# Nanobody design against bacterial 4-oxalomesaconate tautomerase

Target sequence (possibly a single domain of the enzyme): MTFDLASDLRAVPCILMRGGTSRGPFFLASDLPADIAARDRVLLAAMGSPDPRQIDGLGGAHPLTSKAGIVAPDTSGQADLAFTFAQLQPHADTVDTTPNCGNMLAAVVPFAIESGLIRPGADTTRVRVLTRNTGMLCDITVPTPGV

Starting nanobody (VHH): QVQLVESGGGLVQAGGSLRLSCAASGRTSSILNMGWFRQAPGKEREIVGAISKTNDKTYYADSVRGRVTISRDYAQNTVYLQMNSLKPEDTAVYYCAAGKSIIVDEGIYPEDFDYWGQGTQVTVSS

Backbone model:
Amino acid sequence: MTFDLASDLRAVPCILMRGGTSRGPFFLASDLPADIAARDRVLLAAMGSPDPRQIDGLGGAHPLTSKAGIVAPDTSGQADLAFTFAQLQPHADTVDTTPNCGNMLAAVVPFAIESGLIRPGADTTRVRVLTRNTGMLCDITVPTPGV
Amino acid sequence: QVQLVESGGGLVQAGGSLRLSCAASGRTSSILNMGWFRQAPGKEREIVGAISKTNDKTYYADSVRGRVTISRDYAQNTVYLQMNSLKPEDTAVYYCAAGKSIIVDEGIYPEDFDYWGQGTQVTVSS
Repeated sequence: MTFDLASDLRAVPCILMRGGTSRGPFFLASDLPADIAARDRVLLAAMGSPDPRQIDGLGGAHPLTSKAGIVAPDTSGQADLAFTFAQLQPHADTVDTTPNCGNMLAAVVPFAIESGLIRPGADTTRVRVLTRNTGMLCDITVPTPGV
Repeated sequence: QVQLVESGGGLVQAGGSLRLSCAASGRTSSILNMGWFRQAPGKEREIVGAISKTNDKTYYADSVRGRVTISRDYAQNTVYLQMNSLKPEDTAVYYCAAGKSIIVDEGIYPEDFDYWGQGTQVTVSS
């Protein structure tokens, strides 16, 4: 967590990722508050919600551009990573983690490599991901040539 | 800072057993895996095995598979390496290592680990 003086500003590491036709900020769960209400406030602030125009945040003023990903190591023993998809709305102060998003799921492994959570394989990297929204297990293979 | 301290090394006859311990202290909450490496004189440091702290999945080098077991004690932040059927070629300095990245493939290298102990000597006599 980046330090900030006693102010309203707080720095939270994230990477803006593209997955399919979707994009949004991706976070390590360890960089977010463990308390879900506090976590959701960070996501809302990061996206600029509530505000139909999302002027103060990363959101694109449309539900399709108000998506966030949260990635963690899986502790259940079923997978390598756990993924939580968060759907926000420009005008609302809600965070919906009940649906999945296949497009955002596609960015999980690249994000995990870029953030240092996973070391890439020599030519390909294969990772099993548990989607915490629905409990689905996915095997994702990404090319990582030159590693 | 994370500090790793190995213990349990020594001299043992071929066919014997040893149990190595590695106690971790300091800021251990960021550690996602721990492992054991060994280095014989004139050789490169090589993986012996590793354990994920998130799901207890274990990995072993082919040269020791079936002869070693890695386990851990959550309450003591300690990882163990039980070595059985020891051979003279197992003679080496054994190092405990800890890393902040998840291990997802079978190739495990020293570069995957962020913290290292000082090592404990294991000598296997014929």

The site on the target comprised strand residues Pro73, Leu81, Arg126 and Val127, with loop residues Asp74, Thr75, Gly77, Asp80 and Gly116 to Arg119. Numbering is sequential along each chain and follows no antibody scheme. All structures and binding effects were computed, not measured.

## CDR3 and the target loop around Arg119

The first variant put p.Gly107Asp into the binder's CDR3, and predicted binding was essentially unchanged. Neither it nor the starting design could be placed reliably on the target, and the start remained the running best.

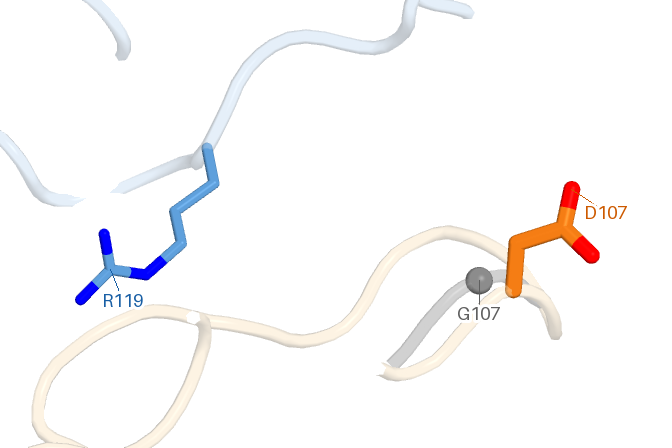
Binder p.Gly107Asp with target Arg119, showing the old residue in gray, the new one in orange and the target in blue. The close-ups each come from a single predicted structure, whose polar contacts are dashed; the text follows the consensus of the predictions, so the two can differ.

Pairing p.Ser101Asp with p.Gly107Arg in CDR3 gave a variant that was inferior by the score. There was still no dependable pose, so contacts could not explain the result.

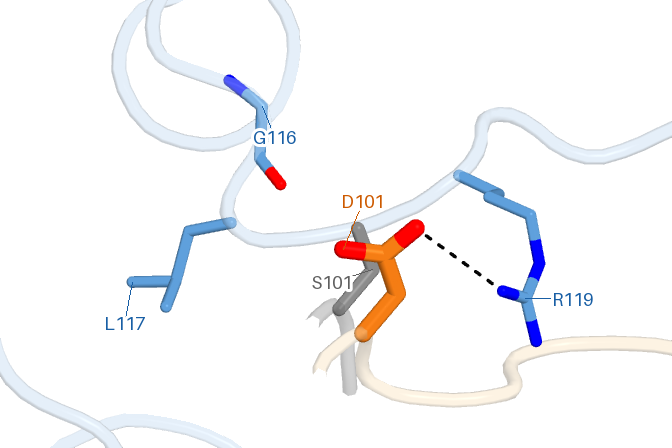
Binder p.Ser101Asp with target Gly116, Leu117 and Arg119.

With p.Asp105Asn in CDR3, predicted binding was stronger, and this variant became the running best. A defined pose emerged in which Asn105 hydrogen-bonded to the backbone of target Arg119. Asparagine is about the size of aspartate but is neutral and can donate hydrogen bonds, which may have suited a backbone partner.

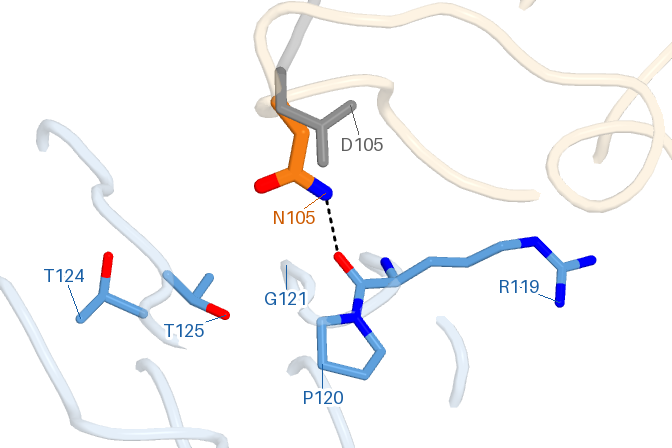
Binder p.Asp105Asn with target Arg119, Pro120, Gly121, Thr124 and Thr125.

The combination of p.Lys53Leu in CDR2 and p.Asp112Leu in CDR3 was superior by the score, and both were carried forward. Position 53 had no persistent target contact before or after, and Leu112 only grazed target Arg119, against which the aspartate had packed.

The surrounding contacts rearranged. Binder Ser101 gained a hydrogen bond to target Arg119, and binder Ile102 moved its packing from target Leu117 to Asp80 and Leu81. Binder Val104 left target Asp80, while binder Asn105 switched from the target's Arg119 backbone to that of Arg126. The benefit may therefore have been indirect, and it could not be assigned to either replacement alone.

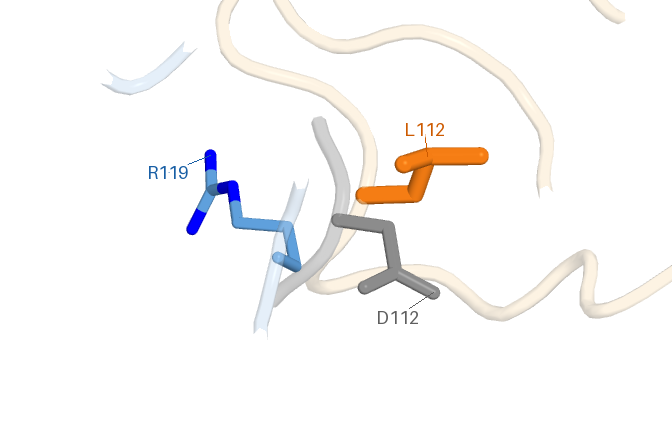
Binder p.Asp112Leu with target Arg119.

## The target backbone at Gly116 and Arg126

Predicted binding was much weaker with p.Asn105Val. Binder Asn105 had hydrogen-bonded to the backbone of target Arg126, and the variant had no reliable pose. A valine side chain cannot form that bond, which probably contributed.

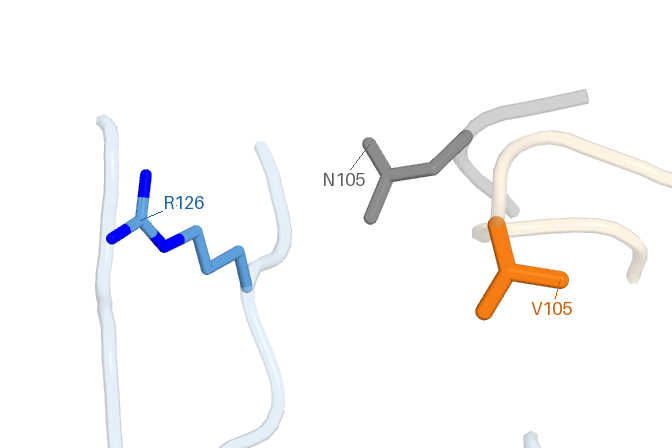
Binder p.Asn105Val, overlaid on the earlier pose, with target Arg126.

A variant carrying p.Asn55Ser in CDR2 and p.Ser101Ile in CDR3 was far inferior by the score and could not be placed with confidence. Binder Asn55 had rested against target Thr75. Binder Ser101 had packed against target Ile118 and hydrogen-bonded to Arg119 and the Gly116 backbone. Isoleucine lacks the serine hydroxyl, a plausible cause, although the two effects were not separated.

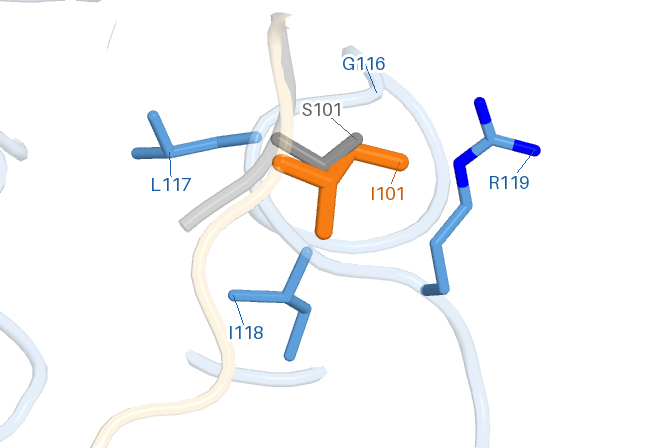
Binder p.Ser101Ile, overlaid on the earlier pose, with target Gly116 to Arg119.

The replacement p.Asn105Arg made predicted binding weaker. The bond to the target's Arg126 backbone disappeared, and the new arginine lay near target Arg128, where the positive charges presumably repelled. Binder Val104 also moved from target Ile118 to Asp80.

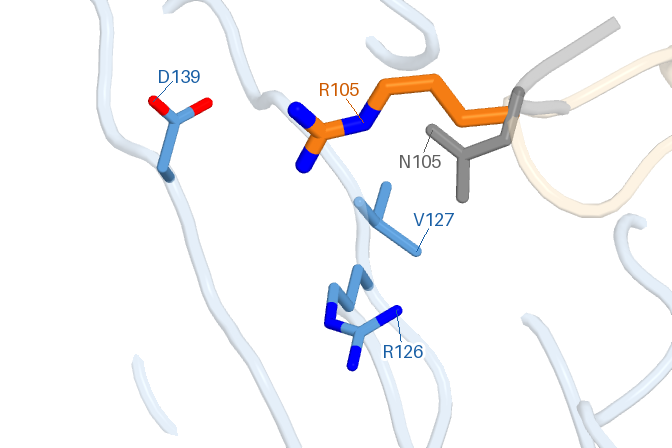
Binder p.Asn105Arg with target Arg126, Val127 and Asp139.

On its own, p.Ser101Gly gave much weaker predicted binding. Glycine merely brushed target Gly116 and Leu117, without the serine's hydrogen bonds or its packing against target Ile118. This suggested that the serine side chain itself mattered, though added loop flexibility may also have played a part.

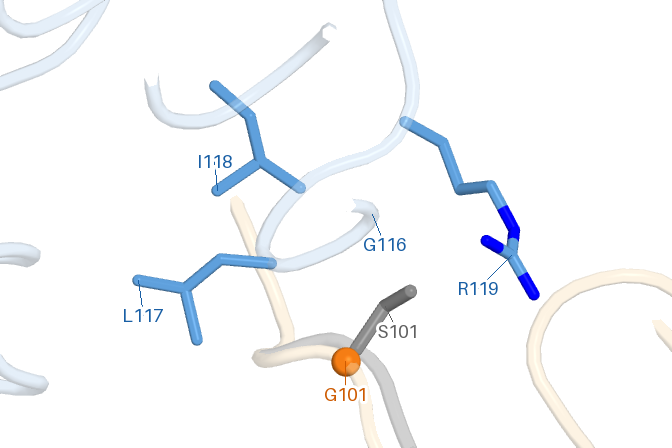
Binder p.Ser101Gly with target Gly116 to Arg119.

## The target surface around Pro73 and Ile118

Together, p.Thr54Glu in CDR2 and p.Ile102Phe in CDR3 were far inferior by the score, with no trustworthy pose. Binder Thr54 had lain against target Pro73. Binder Ile102 had fitted among target Pro73, Asp80, Leu81 and Ile118, with a backbone-to-backbone hydrogen bond to Leu117. The aromatic ring may have been too bulky, or the glutamate poorly suited to a nonpolar contact.

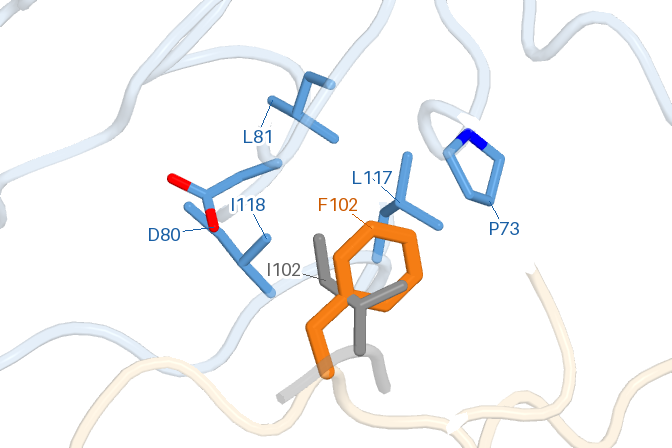
Binder p.Ile102Phe, overlaid on the earlier pose, with target Pro73, Asp80, Leu81, Leu117 and Ile118.

For p.Ser101Tyr, predicted binding was weaker. Tyrosine packed against target Gly116, Ile118 and Arg119 and still hydrogen-bonded to Arg119, but the bond to the Gly116 backbone was gone. Elsewhere, binder Leu32 came off target Pro73, binder Asn105 lost its bond to target Arg126, and binder Asp114 lost its salt bridge with target Arg119. Binder Val104 gained contact with target Asp80. Making room for the ring apparently cost more than its packing returned.

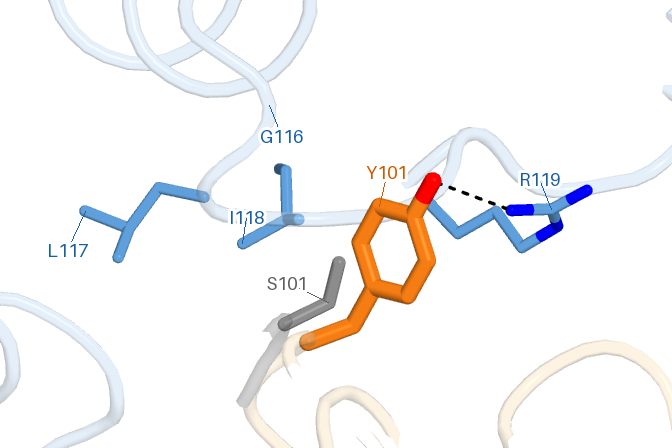
Binder p.Ser101Tyr with target Gly116 to Arg119.

In CDR1, p.Leu32Ala proved inferior by the score. Leucine had packed against target Pro73, which alanine seemed too short to reach. The hydrogen bond from binder Ser101 to target Arg119 also went, suggesting that the CDR1 contact helped position CDR3.

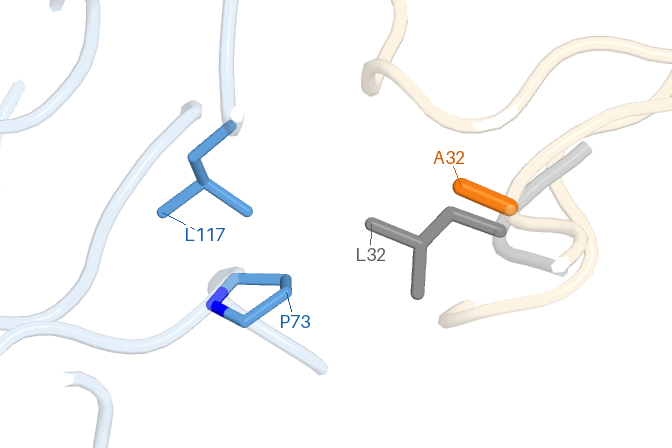
Binder p.Leu32Ala with target Pro73 and Leu117.

The p.Ser101Leu variant showed much weaker predicted binding and no well-defined pose. A leucine side chain cannot reproduce the serine's hydrogen bonds to target Gly116 and Arg119, and hydrophobic bulk appeared to be no substitute.

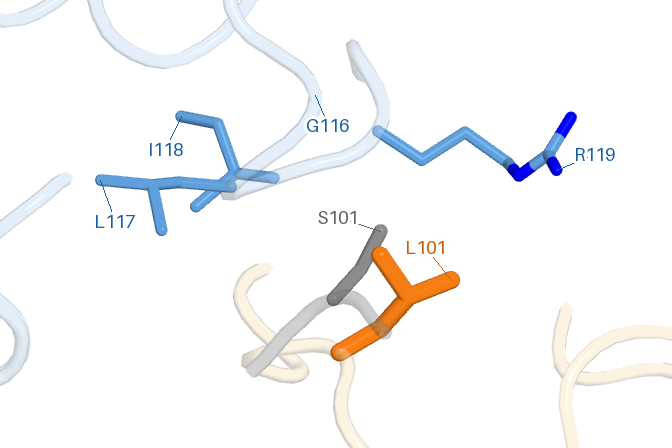
Binder p.Ser101Leu, overlaid on the earlier pose, with target Gly116 to Arg119.

## The target loops at Thr75 and Arg119, and the binder's rim

Combining p.Asn55Pro in CDR2 with p.Leu112Glu in CDR3 made predicted binding much weaker, and the pose became uncertain. Binder Asn55 had packed against target Thr75, while binder Leu112 had only light contact with target Arg119. Proline may have distorted CDR2, but the return of a negative charge at position 112 could also have mattered.

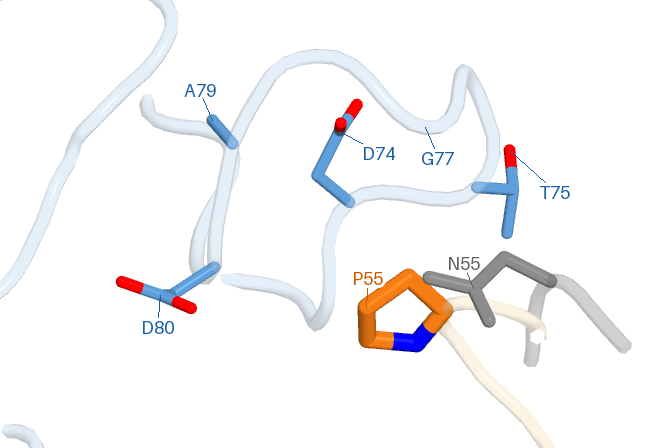
Binder p.Asn55Pro with target Asp74, Thr75, Gly77, Ala79 and Asp80.

The CDR3 replacement p.Tyr109Phe was about level with the running best by the score and was not kept. Either ring only skimmed target Arg119, so the tyrosine hydroxyl seemed to contribute little.

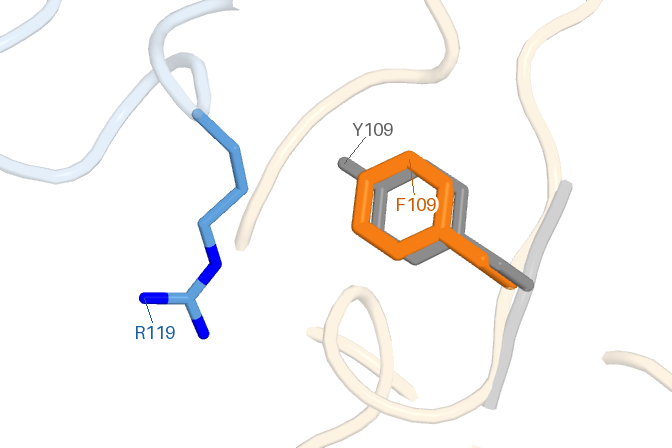
Binder p.Tyr109Phe with target Arg119.

With p.Ser101Val and p.Tyr109Asn, the variant was far inferior by the score. Valine made only glancing contact with target Gly116, Leu117 and Arg119, and binder Asn109 had no lasting contact. Binder Ile102 shifted from target Leu81 to Leu117, and binder Val104 from target Ile118 to Asp80. Binder Leu112 settled against target Arg119, while binder Asn105 lost its bond to target Arg126. Loss of the serine's hydrogen bonds would fit the other results at position 101, though an effect of Asn109 could not be excluded.

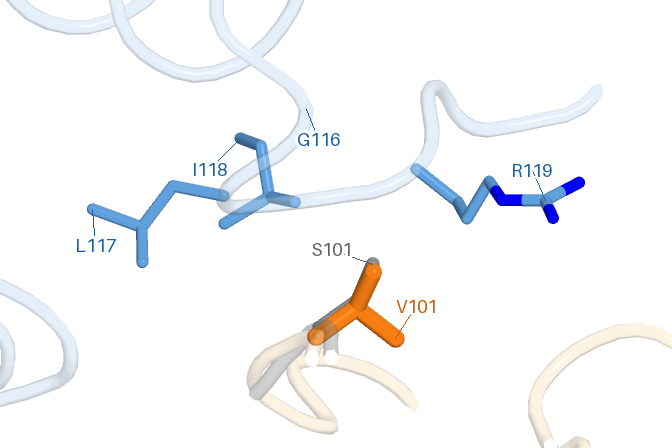
Binder p.Ser101Val with target Gly116 to Arg119.

Predicted binding became much weaker with p.Lys100Gln in CDR3. Both side chains scarcely reached target Gly116, yet the pose shifted. Direct contacts did not explain so large an effect.

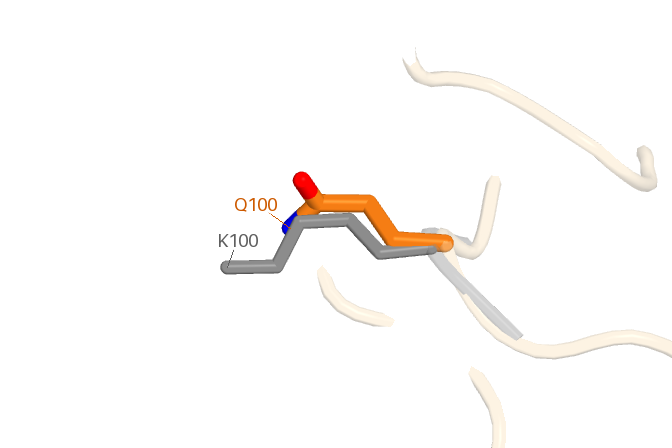
Binder p.Lys100Gln, with no target residue near enough to draw.

The pair p.Asn33Thr in CDR1 and p.Gly107Asn in CDR3 gave stronger predicted binding and became the running best. Neither position held a stable target contact before or after. An effect on loop shape was possible, but the contacts offered no explanation, and neither replacement was tested alone.

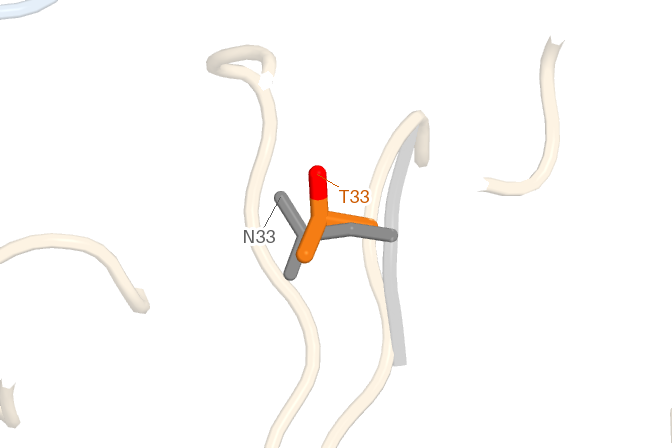
Binder p.Asn33Thr, with no target residue near enough to draw.

## The whole interface

The best design overall carried p.Asn33Thr, p.Lys53Leu, p.Asp105Asn, p.Gly107Asn and p.Asp112Leu. Its predicted binding was much stronger than that of the start, and its interface was modelled with moderate confidence.

Final nanobody: QVQLVESGGGLVQAGGSLRLSCAASGRTSSILTMGWFRQAPGKEREIVGAISLTNDKTYYADSVRGRVTISRDYAQNTVYLQMNSLKPEDTAVYYCAAGKSIIVNENIYPELFDYWGQGTQVTVSS

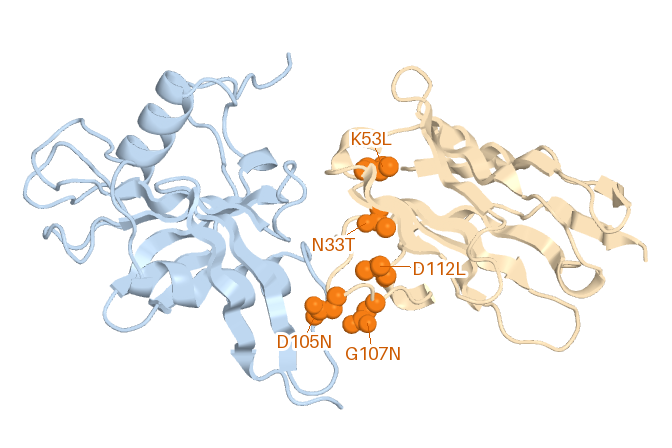
The final complex, with the target in pale blue, the binder in pale orange and side chains that differ from the start as orange spheres.

The predictions favored a CDR3 with compact polar side chains facing the target's backbone: Ser101 bonded to target Gly116 and Asn105 to target Arg126. Target Arg119 was held by a hydrogen bond with binder Ser101 and a salt bridge with binder Asp114. From CDR2, binder Lys57 bonded to the backbone of target Gly77.

Packing came mostly from aliphatic side chains. Binder Ile102 sat among target Pro73, Asp80, Leu81 and Ile118, binder Val104 lay against target Ile118, and binder Leu32 and Thr54 covered target Pro73. The predictions also favored keeping binder Lys100, for reasons that remained unclear.

On the binder, they disfavored glycine or larger side chains at 101, valine or either tested charge at 105, and shortening Leu32 to alanine. Glu54, Phe102, Ser55, Pro55 and Glu112 appeared only in paired variants with much weaker predicted binding, so the case against each was less certain.